# Changes to an antibody Fv against FagA

The target is the FagA protein from Pseudomonadaceae.

Target sequence: MDAWRVSRITLELLLDTACDPALPWHWRSLCLDRAYRPLRVMQQQALDPARQRSLTMLLNRLATLRLEPSLSFTESAKGHPYE

Starting Fv, numbered sequentially along each chain: VH: QVQLQESGPGLVAPSQSLSITCTVSGFSLTSYSVNWVRQPPGKGLEWLGMILRSGITSYNSALKSRLSISKDNSKSQVFLKMNSLHTDDTARYYCARGPFSGISYWGQGTTVTVSS VL: DIVLTQSPASLSASVGETVTITCRASGNIEGFLAWYQQKQGKSPQLLVYYADYLADGVPSRFSGSGSGTQYSLKINSLQPDDFGSYYCQHFDDIATFGGGTKLEIK

Here is the predicted structure of the unmutated complex.
């Protein structure tokens, strides 16, 4: 399985976990913060327009989740720029 | 309120295919992923695969060539298909909701025996 | 793929004893490890997530610990209801269970 697919599955699972209100806050917050790792791999592998569109959609989902009051904790805001 | 129920064939001959349906209620398949897990008699748990709410699938590496997971969101059903059955595929088959490392709802499981 | 090795494979203990079971990962899993309990004839139940957080309703005599490649589940003051099988589980793009530990009454 290629690095794009592996990272996309991982990213989607982390975001699905972060958006599930039945799960504990600190687990959801950790999963949201961990999303940067598969996201960086996808950025490196997004060499065609279809992948770029998929990446943009997932970036928008991540940004929306970071704005939720229950998930907008300071460690998400200060620790993990995508460099 | 959250419920998952597996429905399968019970007995299947070797070399044939297994089809199991997971019917869910109390949540939408557009909001949660579903995992498939099996347990042979007296043995441990083996993860088979999952279907994400987006429809992307992931499979156990050793079984990937024989597995197919699909769903019908409008019918609240998830489907497991396994080809080329062996007697070693005799197990209790479970479906379970959600991210695997969180709160998890499991079906009761359905027993499948692969025998001549 | 990450491989999880549980030990011991089986364990006999008496009510009131304290037991520890372990799970070793083939690579660093950074705390992405859960523990499940399965009583005979029942579906598995989540006990611990993210290595050391108890799931809702789990008694405080259960505790998880570990980091990197080494993780443990400790059960203080065993109760009759604690006998059964225990599984560790890791998750990334695929999921992996450990081989299980059967906890039997002595």

All structures and outcomes here are computed predictions, untested by experiment.

## Round 1: heavy F100L, light E30D and Y53R

Heavy F100 (CDR-H3) has no stable contact, light E30 (CDR-L1) forms salt bridges with target R34 and R37, and light Y53 (CDR-L2) rests against target H26.

Predicted affinity is lower, so the starting Fv remains the current lead. Heavy L100 stays unengaged and light R53 only grazes the target. Light D30 pairs with target R37 alone, perhaps being too short to reach both arginines.

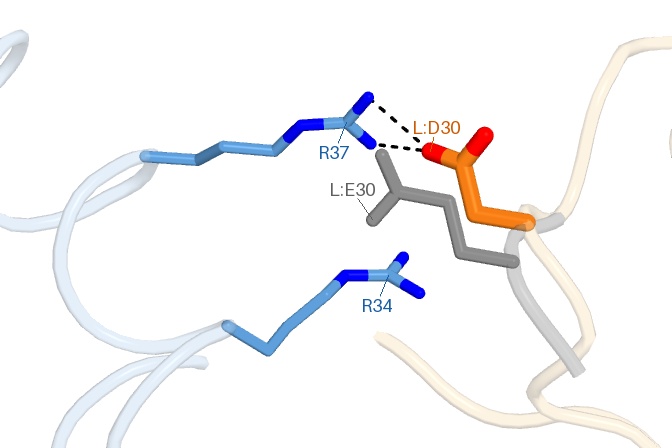
Light E30D beside target R34 and R37, with the old side chain gray, the new one orange and target residues blue. Dashes in these pictures mark polar contacts in a single prediction; the text follows the consensus of the predictions, so the two can differ.

## Round 2: heavy P99D and F100L, light Y53R

Heavy P99 (CDR-H3) brushes target T17 and L23, heavy F100 is unengaged, and light Y53 meets target H26.

Predicted affinity is much higher, and this becomes the current lead. Heavy L100 nestles against target L13, L14 and W27, and light R53 also meets that tryptophan. Both changes appeared in round 1, suggesting that heavy D99 helps seat the loop despite lying near the like-charged target D20.

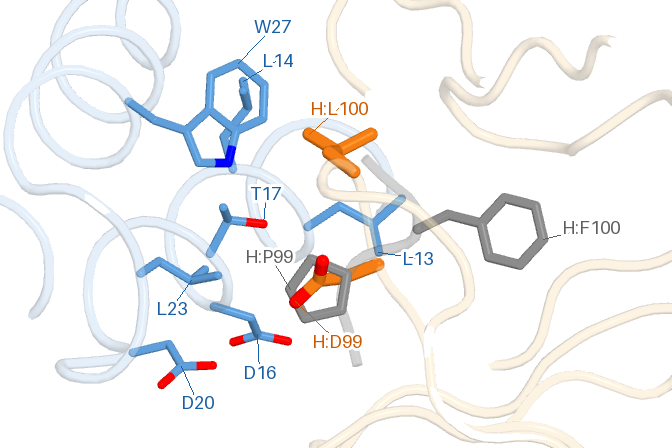
Heavy F100L and P99D among target L13, L14, T17, D20 and W27.

## Round 3: heavy D99P and S104K, light D93A

Heavy D99 lies near target D20, heavy S104 (CDR-H3) has no lasting contact, and light D93 (CDR-L3) touches target V6 and I9.

The combination is predicted to be very damaging and is dropped. Light A93 keeps both contacts, but the pose shifts and heavy L100 leaves target L14 and W27. Proline may hold the loop in a less suitable shape.

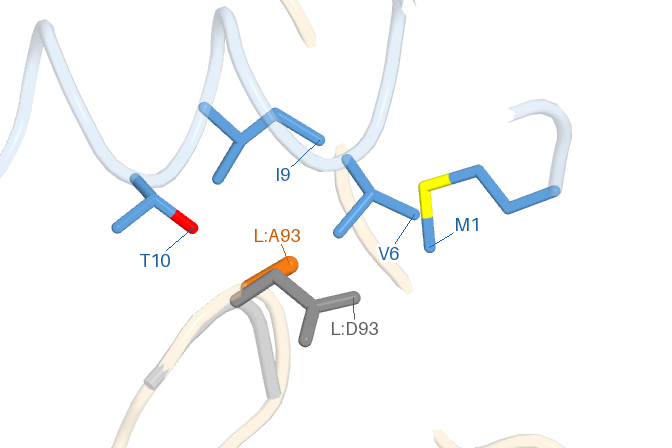
Light D93A near target V6 and I9.

## Round 4: heavy S54N and L100N, light F32L

Heavy S54 (CDR-H2) hydrogen-bonds to target E12, heavy L100 covers target L13, L14 and W27, and light F32 (CDR-L1) lies against target W27 and R34.

Predicted affinity falls far below the current lead's. No reliable pose emerges. A polar asparagine facing the hydrophobic patch is a plausible cause, though no change is isolated.

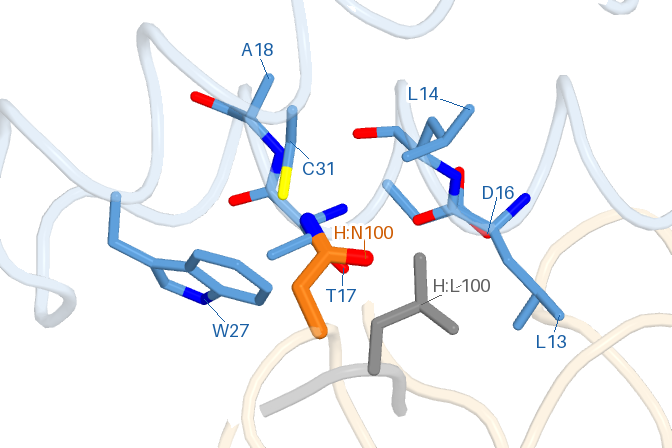
Heavy L100N, laid onto the earlier pose, near target L13, L14 and W27.

## Round 5: heavy S101Y, light E30R and D93K

Heavy S101 (CDR-H3) touches target L23 and hydrogen-bonds to target W27. Light E30 pairs with target R34 and R37, and light D93 meets target V6 and I9.

These changes are predicted to be severely damaging and are discarded. The Fv cannot be placed with confidence. Light R30 may repel the target arginines, and the tyrosine may crowd the serine's site.

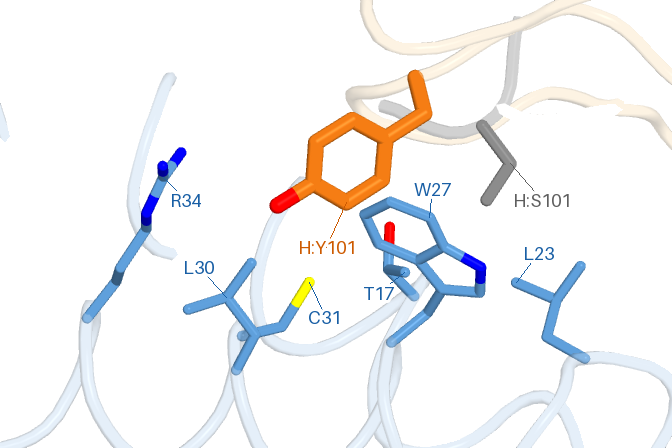
Heavy S101Y with target L23, W27 and L30.

## Round 6: heavy L52P

Heavy L52 (CDR-H2) sits against target E12 and L13.

Predicted affinity is much lower, and leucine stays. The pose is too uncertain to assign contacts, but proline probably removes packing and distorts the loop's backbone.

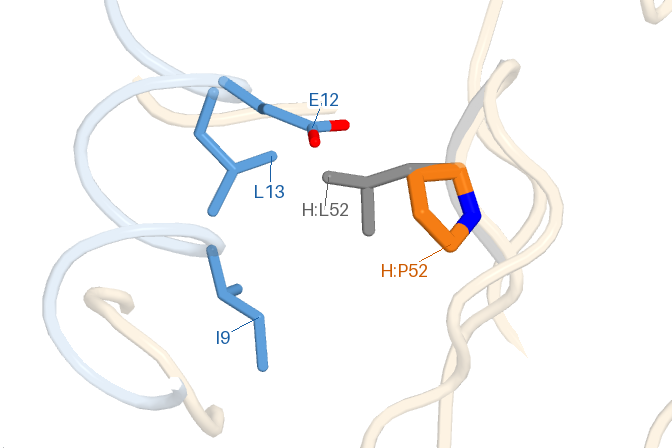
Heavy L52P, laid onto the earlier pose, beside target I9, E12 and L13.

## Round 7: light Y49L

Light Y49, a framework residue, leans on target W27.

The change is predicted to be damaging and is not kept. Light L49 merely skims target L23, while target W27 also loses its packing with heavy L100 and its hydrogen bond to heavy S101. The tyrosine ring seems to help organize this cluster.

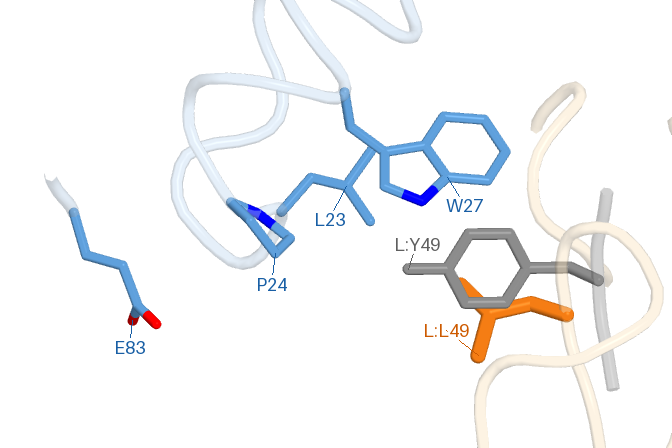
Light Y49L near target L23, P24 and W27.

## Round 8: heavy L100F, light D52N and R53Y

Heavy L100 contacts target L13, L14 and W27, light D52 (CDR-L2) has no regular partner, and light R53 touches target W27.

Predicted affinity is about the same, so the current lead stands. Heavy F100 covers the same patch plus target T17, and light Y53 meets target H26 and W27. Since both are starting residues, heavy D99 is the likeliest source of round 2's gain.

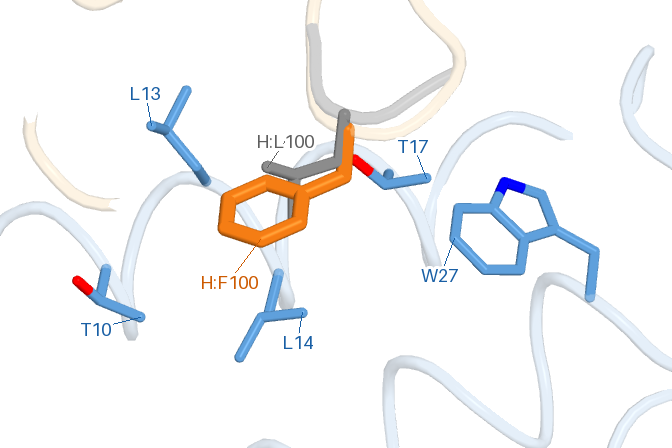
Heavy L100F among target L13, L14, T17 and W27.

## Round 9: heavy S54R

Heavy S54 makes a hydrogen bond with target E12.

Arginine gives lower predicted affinity and is set aside. It forms a salt bridge with target E12 and reaches target M57, but repulsion from nearby target R8 and R61 may outweigh both.

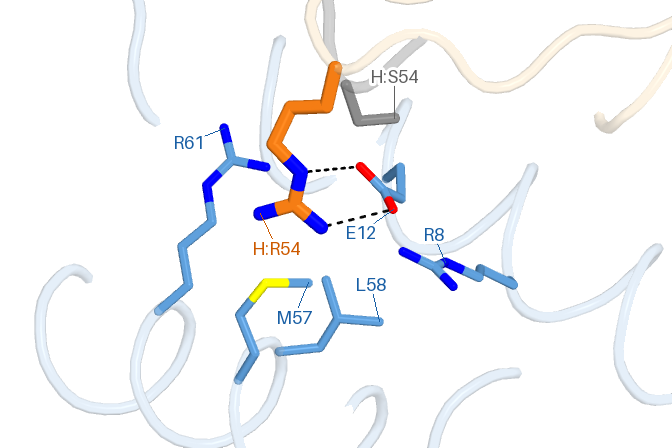
Heavy S54R with target R8, E12, M57 and R61.

## Round 10: heavy S58N and D99S, light Y49Q

Heavy S58 (CDR-H2) grazes target I9, heavy D99 is near target D20, and light Y49 contacts target W27.

The current lead holds, as this variant's predicted affinity is lower. Heavy N58 and S99 meet target I9 and T17 respectively, but light Q49 and heavy L100 both miss target W27. The resemblance to round 7 implicates the lost tyrosine, though losing aspartate may also matter.

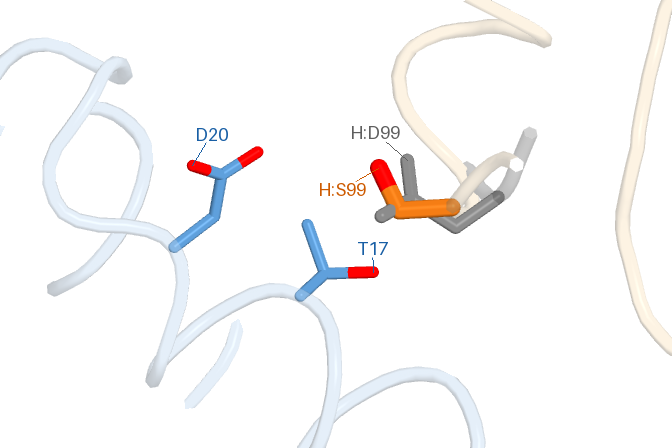
Heavy D99S beside target T17 and D20.

## Round 11: light D92E

Light D92 (CDR-L3) only brushes target T10 and L13.

Glutamate is predicted to be tolerated, without a clear gain, and is not carried forward. Its contacts are equally faint, so extra length with the same charge apparently matters little.

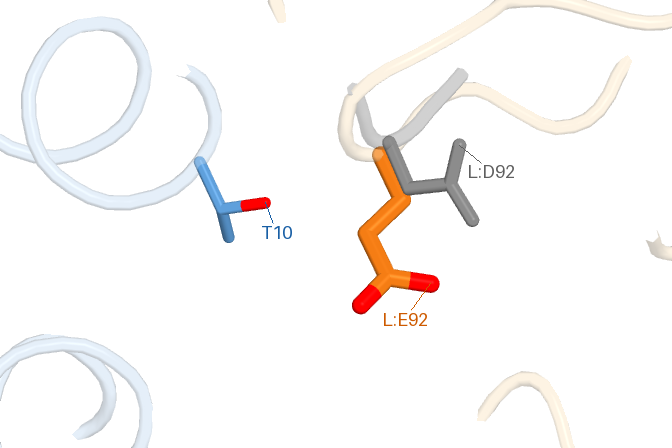
Light D92E near target T10.

## Round 12: heavy S33V

Heavy S33 (CDR-H1) scarcely reaches target L13 and D16.

Valine is predicted to be advantageous and joins the current lead. It presses against target D16, with which heavy R53 trades its salt bridge for a backbone hydrogen bond. Heavy D99 now meets target T17 and no longer sits close to target D20. Snugger packing and less repulsion could both contribute.

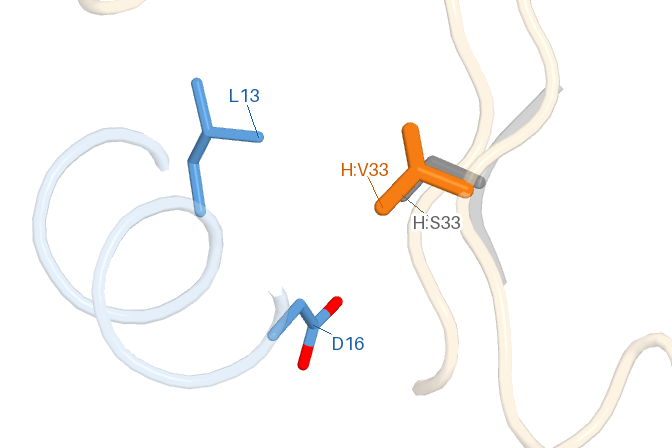
Heavy S33V beside target L13 and D16.

## Round 13: heavy S58D and D99S, light D92N

Heavy S58 now rests on target I9 and heavy D99 on target T17, while light D92 skims target T10 and L13.

Predicted affinity drops sharply, and none is kept. Heavy D58 retains its contact and light N92 remains peripheral. Heavy S99 hydrogen-bonds to target T17, but heavy L100 loses its backbone bond there, and target D16 loses heavy V33's packing and heavy R53's backbone bond. Again, heavy D99 may be supporting the loop arrangement.

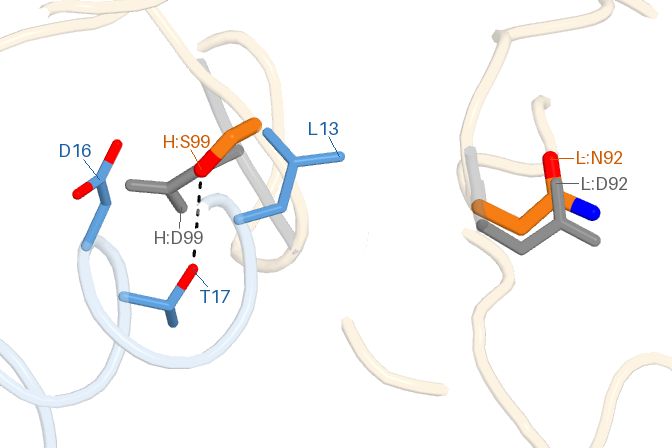
Heavy D99S and light D92N with target L13, D16 and T17.

## Round 14: heavy R53F

Heavy R53 (CDR-H2) holds target D16 through packing and a backbone hydrogen bond, close to the like-charged target R61.

With phenylalanine, predicted affinity is lower, so arginine remains. Heavy F53 keeps both interactions and adds target C19, yet target W27 loses contacts with heavy L100, heavy S101 and light Y49. Those indirect losses may explain the cost.

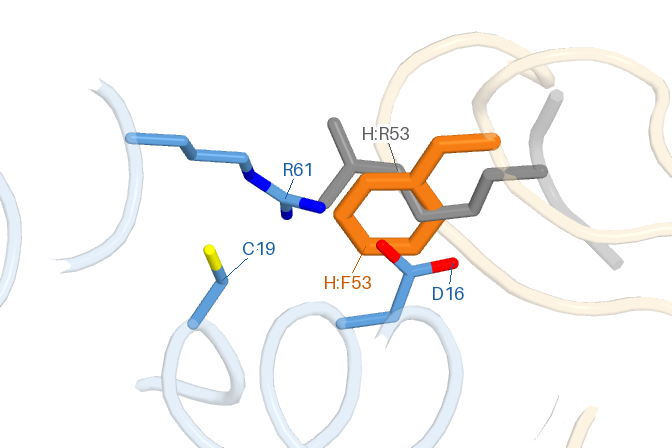
Heavy R53F near target D16, C19 and R61.

## Round 15: heavy S101T, light D92H and D93V

Heavy S101 touches target L23 and hydrogen-bonds to target W27. Light D92 grazes target T10 and L13, and light D93 meets target V6 and I9.

The set is predicted to be strongly damaging and is dropped. Light H92 settles on target T10 and light V93 adds target M1. However, heavy T101 touches target W27 without the hydrogen bond, and heavy L100 leaves that ring. Either this or removing two negative charges could be responsible.

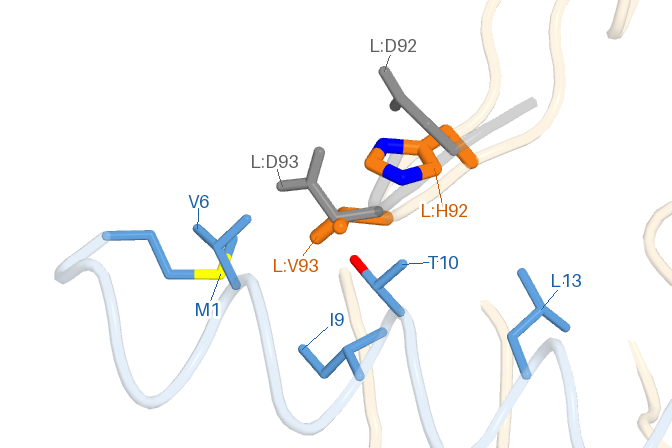
Light D93V and D92H among target M1, V6, I9 and T10.

## Round 16: heavy L52M and L100Y, light F32R

Heavy L52 contacts target E12 and L13, heavy L100 covers target L13, L14, T17 and W27, and light F32 meets target W27 and R34.

Predicted affinity is far lower than the current lead's. With no dependable pose, the cause is uncertain. Light R32 may repel target R34, and tyrosine's hydroxyl may fit poorly where phenylalanine was tolerated.

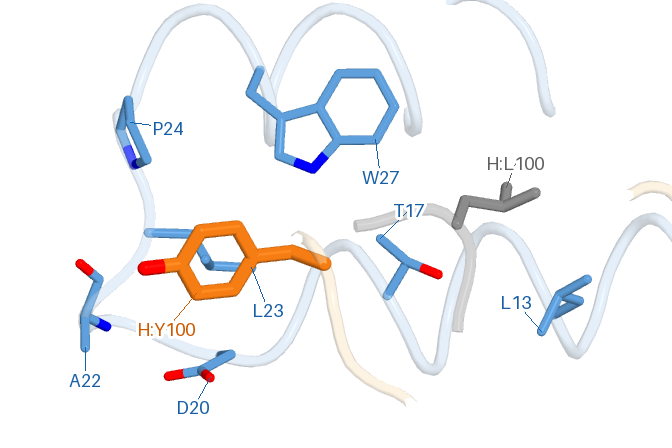
Heavy L100Y, laid onto the earlier pose, near target L13, T17 and W27.

## Final design

The best design comes from round 12 and carries heavy S33V, P99D and F100L with light Y53R. Its predicted affinity is much higher than the starting Fv's, and its interface is modelled confidently.

Final sequence: VH: QVQLQESGPGLVAPSQSLSITCTVSGFSLTSYVVNWVRQPPGKGLEWLGMILRSGITSYNSALKSRLSISKDNSKSQVFLKMNSLHTDDTARYYCARGDLSGISYWGQGTTVTVSS VL: DIVLTQSPASLSASVGETVTITCRASGNIEGFLAWYQQKQGKSPQLLVYYADRLADGVPSRFSGSGSGTQYSLKINSLQPDDFGSYYCQHFDDIATFGGGTKLEIK

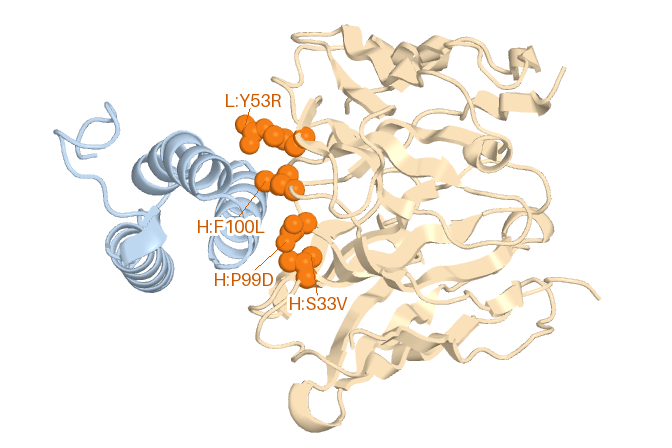
The final complex, with the target pale blue, the binder pale orange and side chains that differ from the start as orange spheres.

## What FagA wants from a binder

The predictions favor hydrophobic cover over the helical target residues L13, L14 and W27. Leucine or phenylalanine at heavy 100 spans this patch, flanked by heavy M50 and L52 and the aromatic light F32, Y49 and Y50. The small heavy S101 adds a hydrogen bond to the tryptophan. Aspartate at heavy 99 appears to support this arrangement, although it is never changed alone.

Around that core, they favor valine at heavy 33 and arginine at heavy 53 against target D16, serine at heavy 54 for target E12, and glutamate at light 30 to reach target R34 and R37. Light 92 accepts either acidic residue.

They disfavor proline at heavy 52, arginine at heavy 54 and, on evidence from combined changes only, positive charge at light 30 or 32. New contacts elsewhere repeatedly fail to preserve predicted affinity when the packing around target W27 loosens.